Sequence variants of a minibinder against a DUF2726 domain-containing protein

The target is a bacterial DUF2726 domain-containing protein.

Target sequence: MSEYDSENLMYALIKDLLKNEAFSKLDVISQQPLNSLICNFHKLSDEEAAYAKNPLTHIDFLIFSTIDKSPMLAIEVDGYAYHNDNIKQSQRDKLKDSVLEKYNIPLIRFSTTGSMEKEKLEKRLMELI

Starting binder sequence: SKEAELLRLQKRAARPINAMRRRARTPEERQAVQDLVDFFYDGAAKAEVEQLLRDVHLEDPVMQRGLTEAGQTLIEIIELKAQ

In silico complex, binder last:
């Protein structure tokens, strides 16, 4: 299964989940540039700042409030086995996690798709609203 | 300005790289994407990018066009930085 297939399945799952009235004030955007979520870079190390400013750096999915556009939950889909064997990619994932944490943006990572992902995502969203 | 042109080229290169990352299925495709990603984050010598473009021939024409576009744009970035 390609990363494209996994991302499409996750997007459909998220859109279906957000039909619930509890989440009526939320929406999702895919491929959100990470730098768009950062108002200043003073919290970041030089390495983190360079990574976050890079135009290639993005978040797979961002659930946000439609009221004020504030980020609610970042969602990353880790769909490829070769990512486990790539040290540089693992380091970049750690940089992304650190940046999101420093800006208080909650993160959930999925390595597969299925019914348990929807339940986990719903539970996480209920905790954040 | 040089900085503005550099940012424009970087954004232009990022698009085909991101599209290829999502589309890649075969080990050869995934490796080509990984090389492009690493070049983009870490920098590369012009000769390294040129060798990638010479040596890698992807069967999926969408992937091949992406590889060519990304690689050529990375070469432009390298050349601009060298000025």
């Amino acid at each position: 299964m390609s990363e494209y297939d996994s991302e499409n399945l996750m997007y459909a799952l998220i859109k279906d989940l957000l039909k619930n009235e509890a989440f009526s004030k939320l929406d999702v955007i895919s491929q959100q540039p990470l730098n768009s979520l950062i108002c200043n870079f003073h919290k970041l190390s030089d390495e983190e700042a360079a990574y976050a400013k890079n135009p290639l750096t993005h978040i797979d999915f961002l659930i946000f409030s439609t009221i004020d556009k504030s980020p609610m939950l970042a969602i990353e889909v880790d769909g490829y086995a070769y990512h486990n064997d790539n040290i540089k990619q693992s380091q970049r994932d750690k940089l992304k996690d650190s940046v999101l944490e420093k800006y208080n943006i909650p993160l959930i990572r999925f390595s597969t798709t299925g019914s348990m992902e929807k339940e986990k995502l719903e539970k996480r969203l209920m905790e954040l609203i | 300005s040089k900085e503005a042109e550099l940012l424009r080229l970087q954004k232009r290169a990022a698009r085909p790289i991101n599209a290829m990352r999502r589309r890649a299925r075969t080990p050869e495709e995934r490796q080509a994407v990984q090389d492009l990603v690493d070049f983009f984050y870490d920098g590369a010598a012009k000769a390294e990018v040129e060798q990638l473009l010479r040596d890698v021939h992807l069967e999926d024409p969408v992937m091949q066009r992406g590889l060519t576009e990304a690689g050529q744009t990375l070469i432009e970035i390298i050349e601009l930085k060298a000025q």

Everything said here about structures and binding comes from computational prediction, and none of it has been measured.

1. The first round, V37→K + Y41→I in the binder's second helix, is predicted to diminish binding sharply. In the starting design, V37 rests on target L56, while Y41 packs against target Y51, N54, L56 and R92 and hydrogen-bonds to T57. The variant cannot be placed reliably on the target. Putting a charge beside a leucine and removing a well-connected aromatic ring could each be costly. The starting design remains the reference, the best design so far and the basis for the next change.

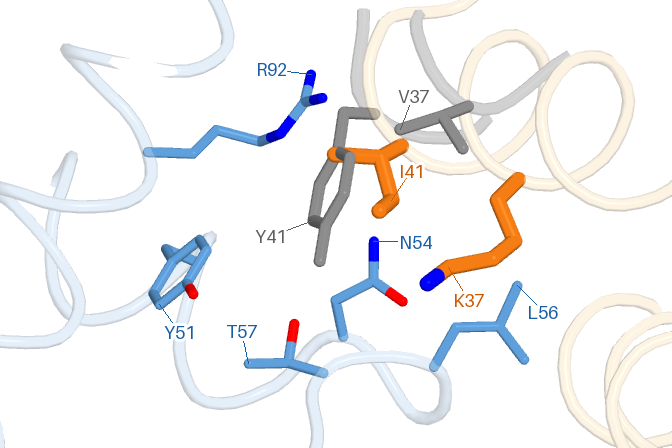
V37→K + Y41→I near target Y51, N54, L56, T57 and R92, with old side chains in gray, new ones in orange and target residues in blue. Each close-up shows one of several predicted models, with close polar atoms joined by dashes; a bond that most other predictions lack is treated as absent in the text.

2. K11→R, in the first helix, is predicted to be neutral. Lysine and arginine both lie against target P55, presumably through the hydrocarbon stem they share. Binder R30 loses its contact with target Y80 at no evident cost, and K11 stays.

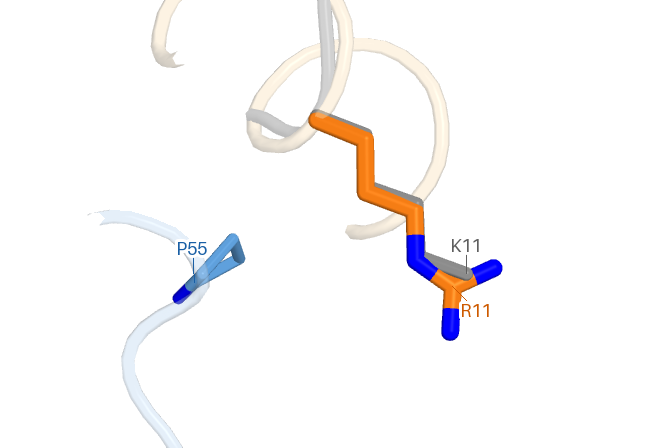
K11→R beside target P55.

3. With V37→I, predicted affinity rises. The local contacts do not explain why: valine packs against target L56, whereas isoleucine only grazes L56, Q89 and R92. Elsewhere, binder R21 gains packing and a salt bridge with target E3, while binder Q34 loses its hydrogen bond and packing with target N86, so the extra methylene may shift how the binder sits. This variant becomes the reference.

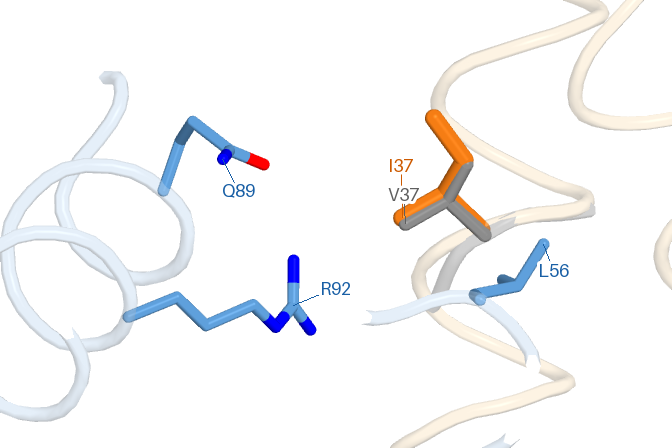
V37→I with target L56, Q89 and R92.

4. R21→K, in the first helix, scores level with the reference. The arginine forms salt bridges with target E3 and E7 and hydrogen bonds with Q31 and H58, and the lysine keeps only the bridge to E3. The arginine's wider network therefore seems to add little beyond a positive charge near E3. The change is not kept.

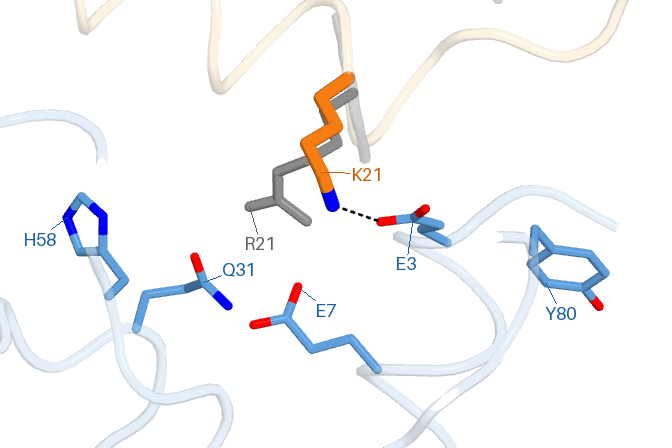
R21→K among target E3, E7, Q31, H58 and Y80.

5. R25→W + I37→Y makes the modelled interaction much weaker. In the binder's loop, tryptophan keeps the arginine's contact with target S2 and adds M1, while Y37 packs against target L56. Binder N18 gains a hydrogen bond to target H58, but binder F40 comes away from target P55. One or both bulky rings may disturb the fit despite the added contacts, and both are discarded.

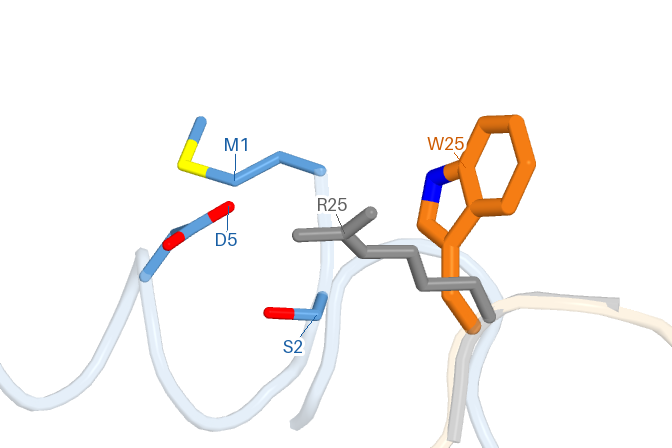
R25→W near target M1, S2 and D5.

6. I37→A + D38→N is predicted to be deleterious. Alanine has only glancing contact with target L56 and R92 and no longer reaches Q89. Asparagine still lies against target K88, but turns the aspartate's salt bridge with target R92 into a hydrogen bond. Lost nonpolar surface, lost charge or both could be responsible, and the reference stands.

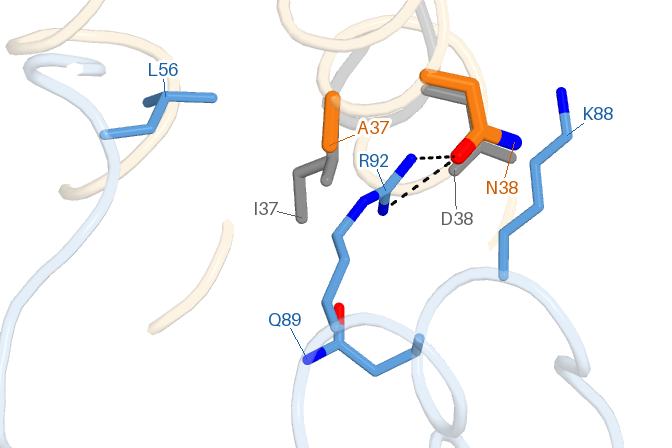
I37→A + D38→N with target L56, K88, Q89 and R92.

7. K11→M leaves predicted affinity about where it was. Methionine takes over the lysine's contact with target P55, and binder Q34 regains packing against target N86. The positive charge at binder position 11 appears dispensable, as one might expect opposite a proline ring. The reference keeps its lysine.

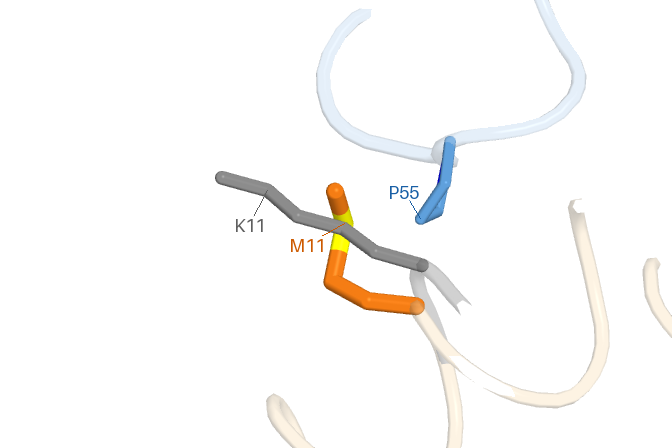
K11→M beside target P55.

8. Q10→V, in the first helix, scores below the reference. Valine packs against target P55, which glutamine only brushes, and binder Q34 picks up target N86. However, binder K11 loses P55, and binder R21 loses its packing and salt bridge with target E3. A closer fit at one spot seems to come at the expense of others along the helix, so Q10 stays.

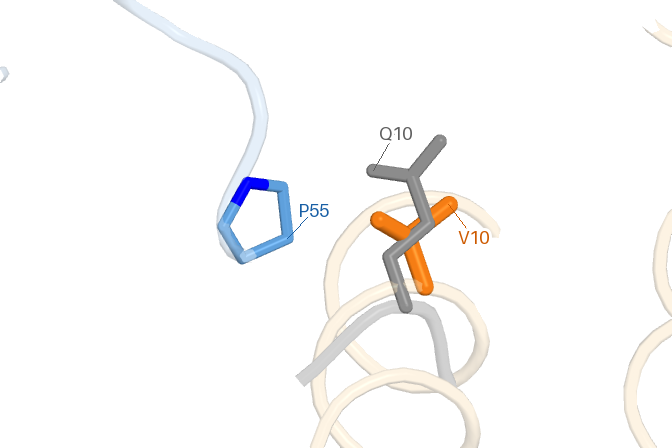
Q10→V next to target P55.

9. K11→F makes no real difference to the modelled interaction and is not kept. The phenyl ring sits against target P55, as the lysine does. Lysine, arginine, methionine and phenylalanine all fare alike here, suggesting that this contact needs only some hydrocarbon surface.

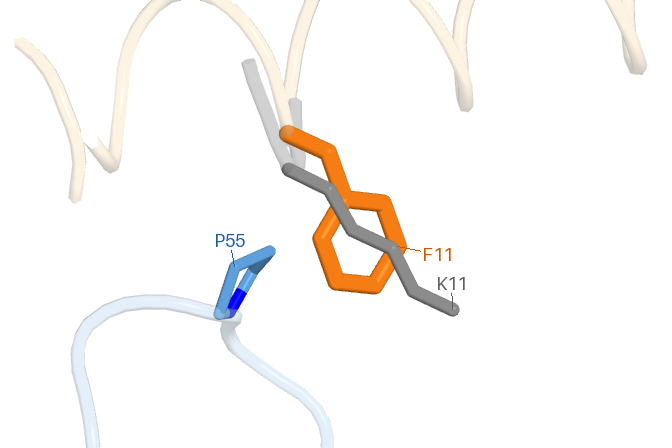
K11→F beside target P55.

10. Predicted affinity falls with R21→P + V33→S. Proline gives up the arginine's links to target E3, E7, Q31 and H58, and serine, in the second helix, loses the valine's faint contact with target Y82. Binder R25 also leaves target S2. Proline may distort the first helix as well as removing a charge, but its effect cannot be separated from the serine's. Neither change is carried forward.

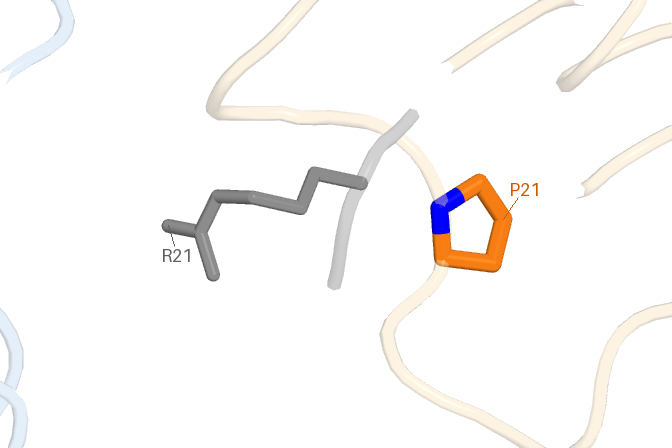
R21→P with the old binder laid onto the new pose and no target residue close enough to draw.

11. R21→E + R22→M is predicted to diminish binding. E21 trades the arginine's polar network for a contact with target A81. M22 still packs against target Y4 and E7 and adds Y80, but lacks the salt bridge to E7 and the backbone hydrogen bonds to E3 and Y4. Binder R30 also loses target Y82. The target's N-terminal segment is acidic, so replacing positive charge with negative charge opposite it is a plausible cause. Both arginines stay.

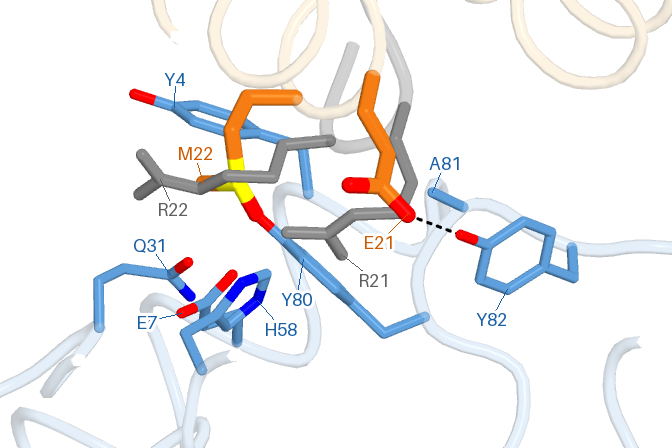
R21→E + R22→M among target Y4, E7, Q31, H58, Y80, A81 and Y82.

12. I17→W scores far below the reference and is dropped. Isoleucine reaches from the first helix to target L56, whereas the tryptophan variant yields no dependable binding geometry. The likeliest reading is that an indole ring is too large for the space against that leucine.

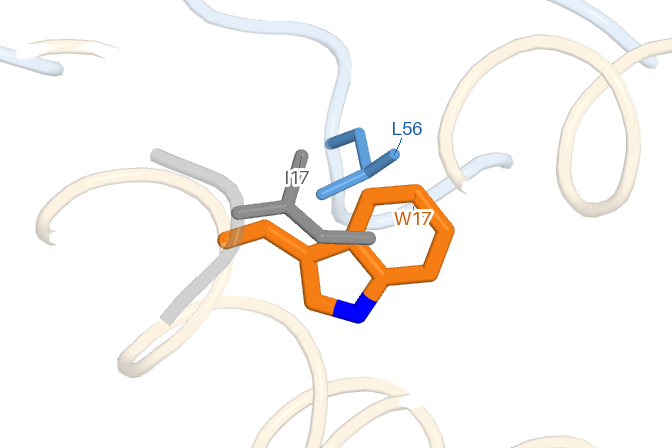
I17→W with target L56.

13. With N18→R + R21→K, the modelled interaction gets stronger. On the first helix, N18 only skims target P55, L56 and H58, while the longer arginine packs against L56 and H58. K21 holds on to target E3 by packing and a salt bridge, but gives up E7, Q31 and H58. Because R21→K alone is neutral in round 4, the gain probably comes from R18, perhaps helped by the room lysine leaves near target H58. Both changes enter the reference.

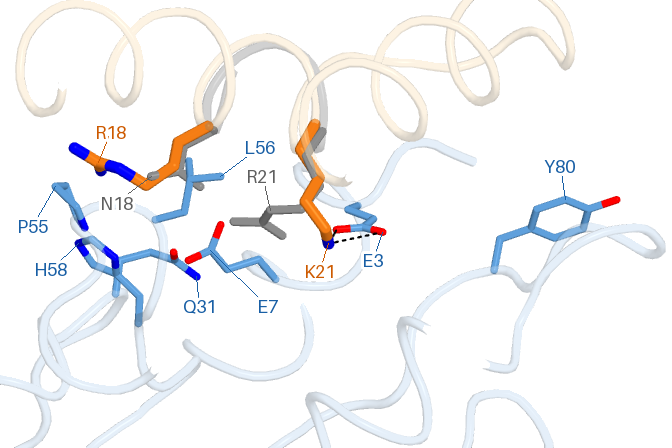
N18→R + R21→K among target E3, E7, Q31, P55, L56, H58 and Y80.

14. P27→F + D42→A, both in the second helix, is predicted to be strongly deleterious. Neither residue at position 27 makes lasting contact with the target, whereas D42 forms salt bridges with target K88 and R92 that alanine cannot replace. Losing them is the most visible explanation, although replacing the proline could also affect the binder's own structure. The reference is unchanged.

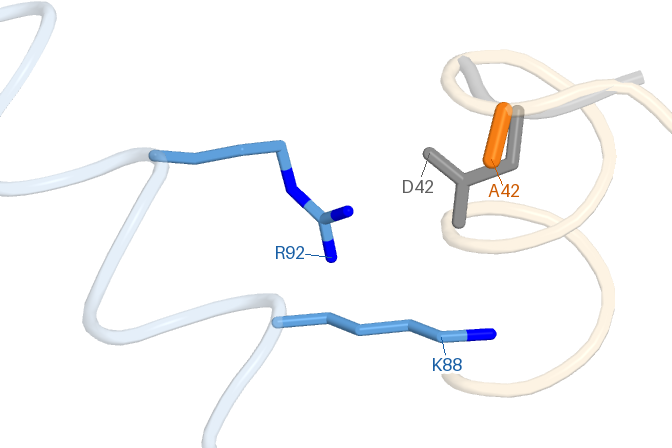
D42→A with target K88 and R92.

15. R30→I, in the second helix, scores about the same as the reference. Arginine hydrogen-bonds to the backbone of target M1 and lies against Y80 and Y82, while isoleucine packs against A81 and Y82. Binder K21 and V33 also gain contacts with target Y82. The old and new arrangements seem to be worth about the same, and R30 stays.

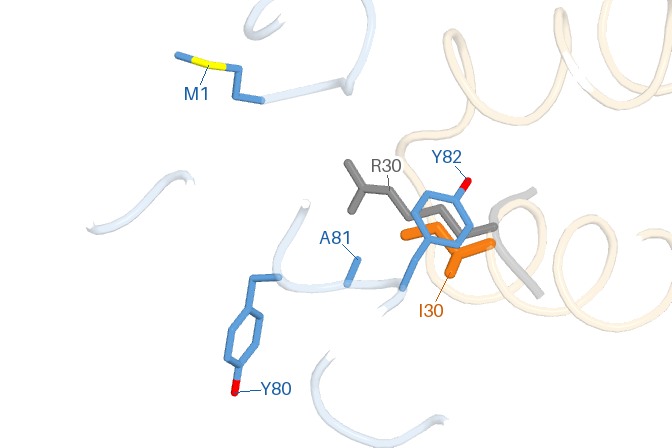
R30→I near target M1, Y80, A81 and Y82.

16. D38→Q weakens the modelled interaction. Glutamine lies against target K88 but loses the aspartate's salt bridge to target R92, and binder D42 loses its own bridge to R92 as well. In line with round 6, this suggests that a neutral amide is a poor substitute for a carboxylate facing this basic patch. D38 is retained.

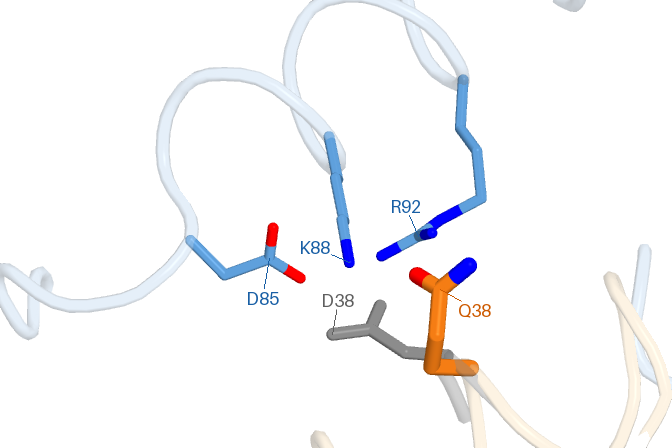
D38→Q with target D85, K88 and R92.

17. Predicted affinity falls steeply with R22→K + Y41→R. In the reference, R22 has packing and a backbone hydrogen bond with target Y4 and a salt bridge with E7, while Y41 sits among target Y51, N54, L56, T57 and R92. The variant's placement is too uncertain to read contacts from. Arginine at 41 would remove the ring and bring a positive charge close to target R92, but the shorter reach of K22 may matter too. Neither change is kept.

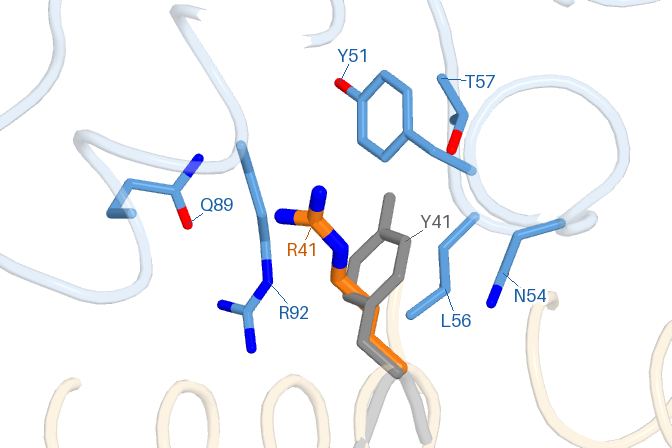
Y41→R with the variant laid onto the earlier design's pose, near target Y51, N54, L56, T57, Q89 and R92.

18. F40→H, in the second helix, is predicted to boost binding. Phenylalanine packs against target N54, P55 and L56. Histidine keeps L56 and forms a hydrogen bond with N54, while binder Q10 settles against target P55. A smaller ring that can both pack and hydrogen-bond appears to suit this partly polar stretch of loop. This variant becomes the reference.

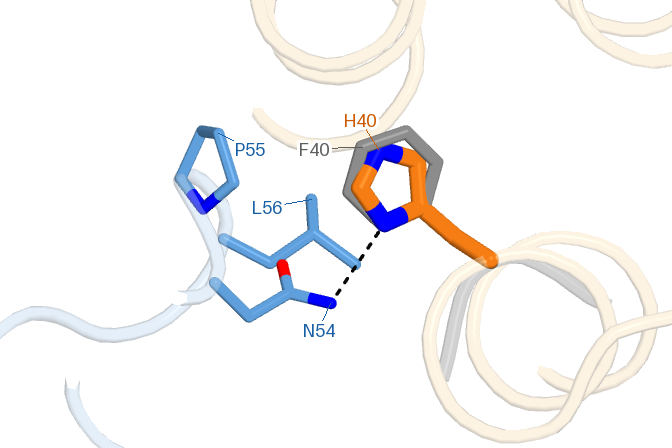
F40→H with target N54, P55 and L56.

The best design overall is the one from round 18. It carries N18→R + R21→K + V37→I + F40→H and scores far above the starting design, with a confidently predicted interface.

Final binder sequence: SKEAELLRLQKRAARPIRAMKRRARTPEERQAVQDLIDFHYDGAAKAEVEQLLRDVHLEDPVMQRGLTEAGQTLIEIIELKAQ

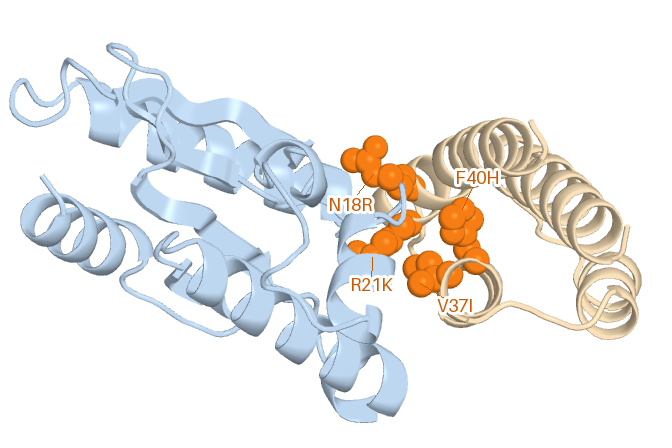
The whole final complex, with the target in pale blue, the binder in pale orange and the side chains that differ from the start as orange spheres.

The predictions favor a binder that fits closely around the target loop from N54 to H58, especially L56. Binder A14, I17 and I37 supply compact aliphatic surface there, with isoleucine preferred to valine at 37. Around them, the favored side chains combine packing with hydrogen bonds: in the final model, binder R18 bonds to target Q31 and H58, H40 to target N54, and Y41 to target T57. Y41 looks worth preserving, since both variants lacking it score far below their references, although each also carries another change.

On either side of that loop, the models favor complementary charge. Binder K21, R22 and R25 pair with target E3, E7 and D5 respectively, and R22 adds backbone hydrogen bonds. Binder D38 and D42 supply carboxylates to the basic patch at target K88 and R92. Binder position 11 accepts varied side chains, and position 30 takes arginine or isoleucine about equally well.

The predictions argue against tryptophan at binder position 17, valine at 10 and a neutral amide at 38. With less certainty, because the changes come in pairs, they also discourage lysine, tyrosine or alanine at 37, tryptophan at 25, removing the positive charges at 21 and 22, and losing the acid at 42.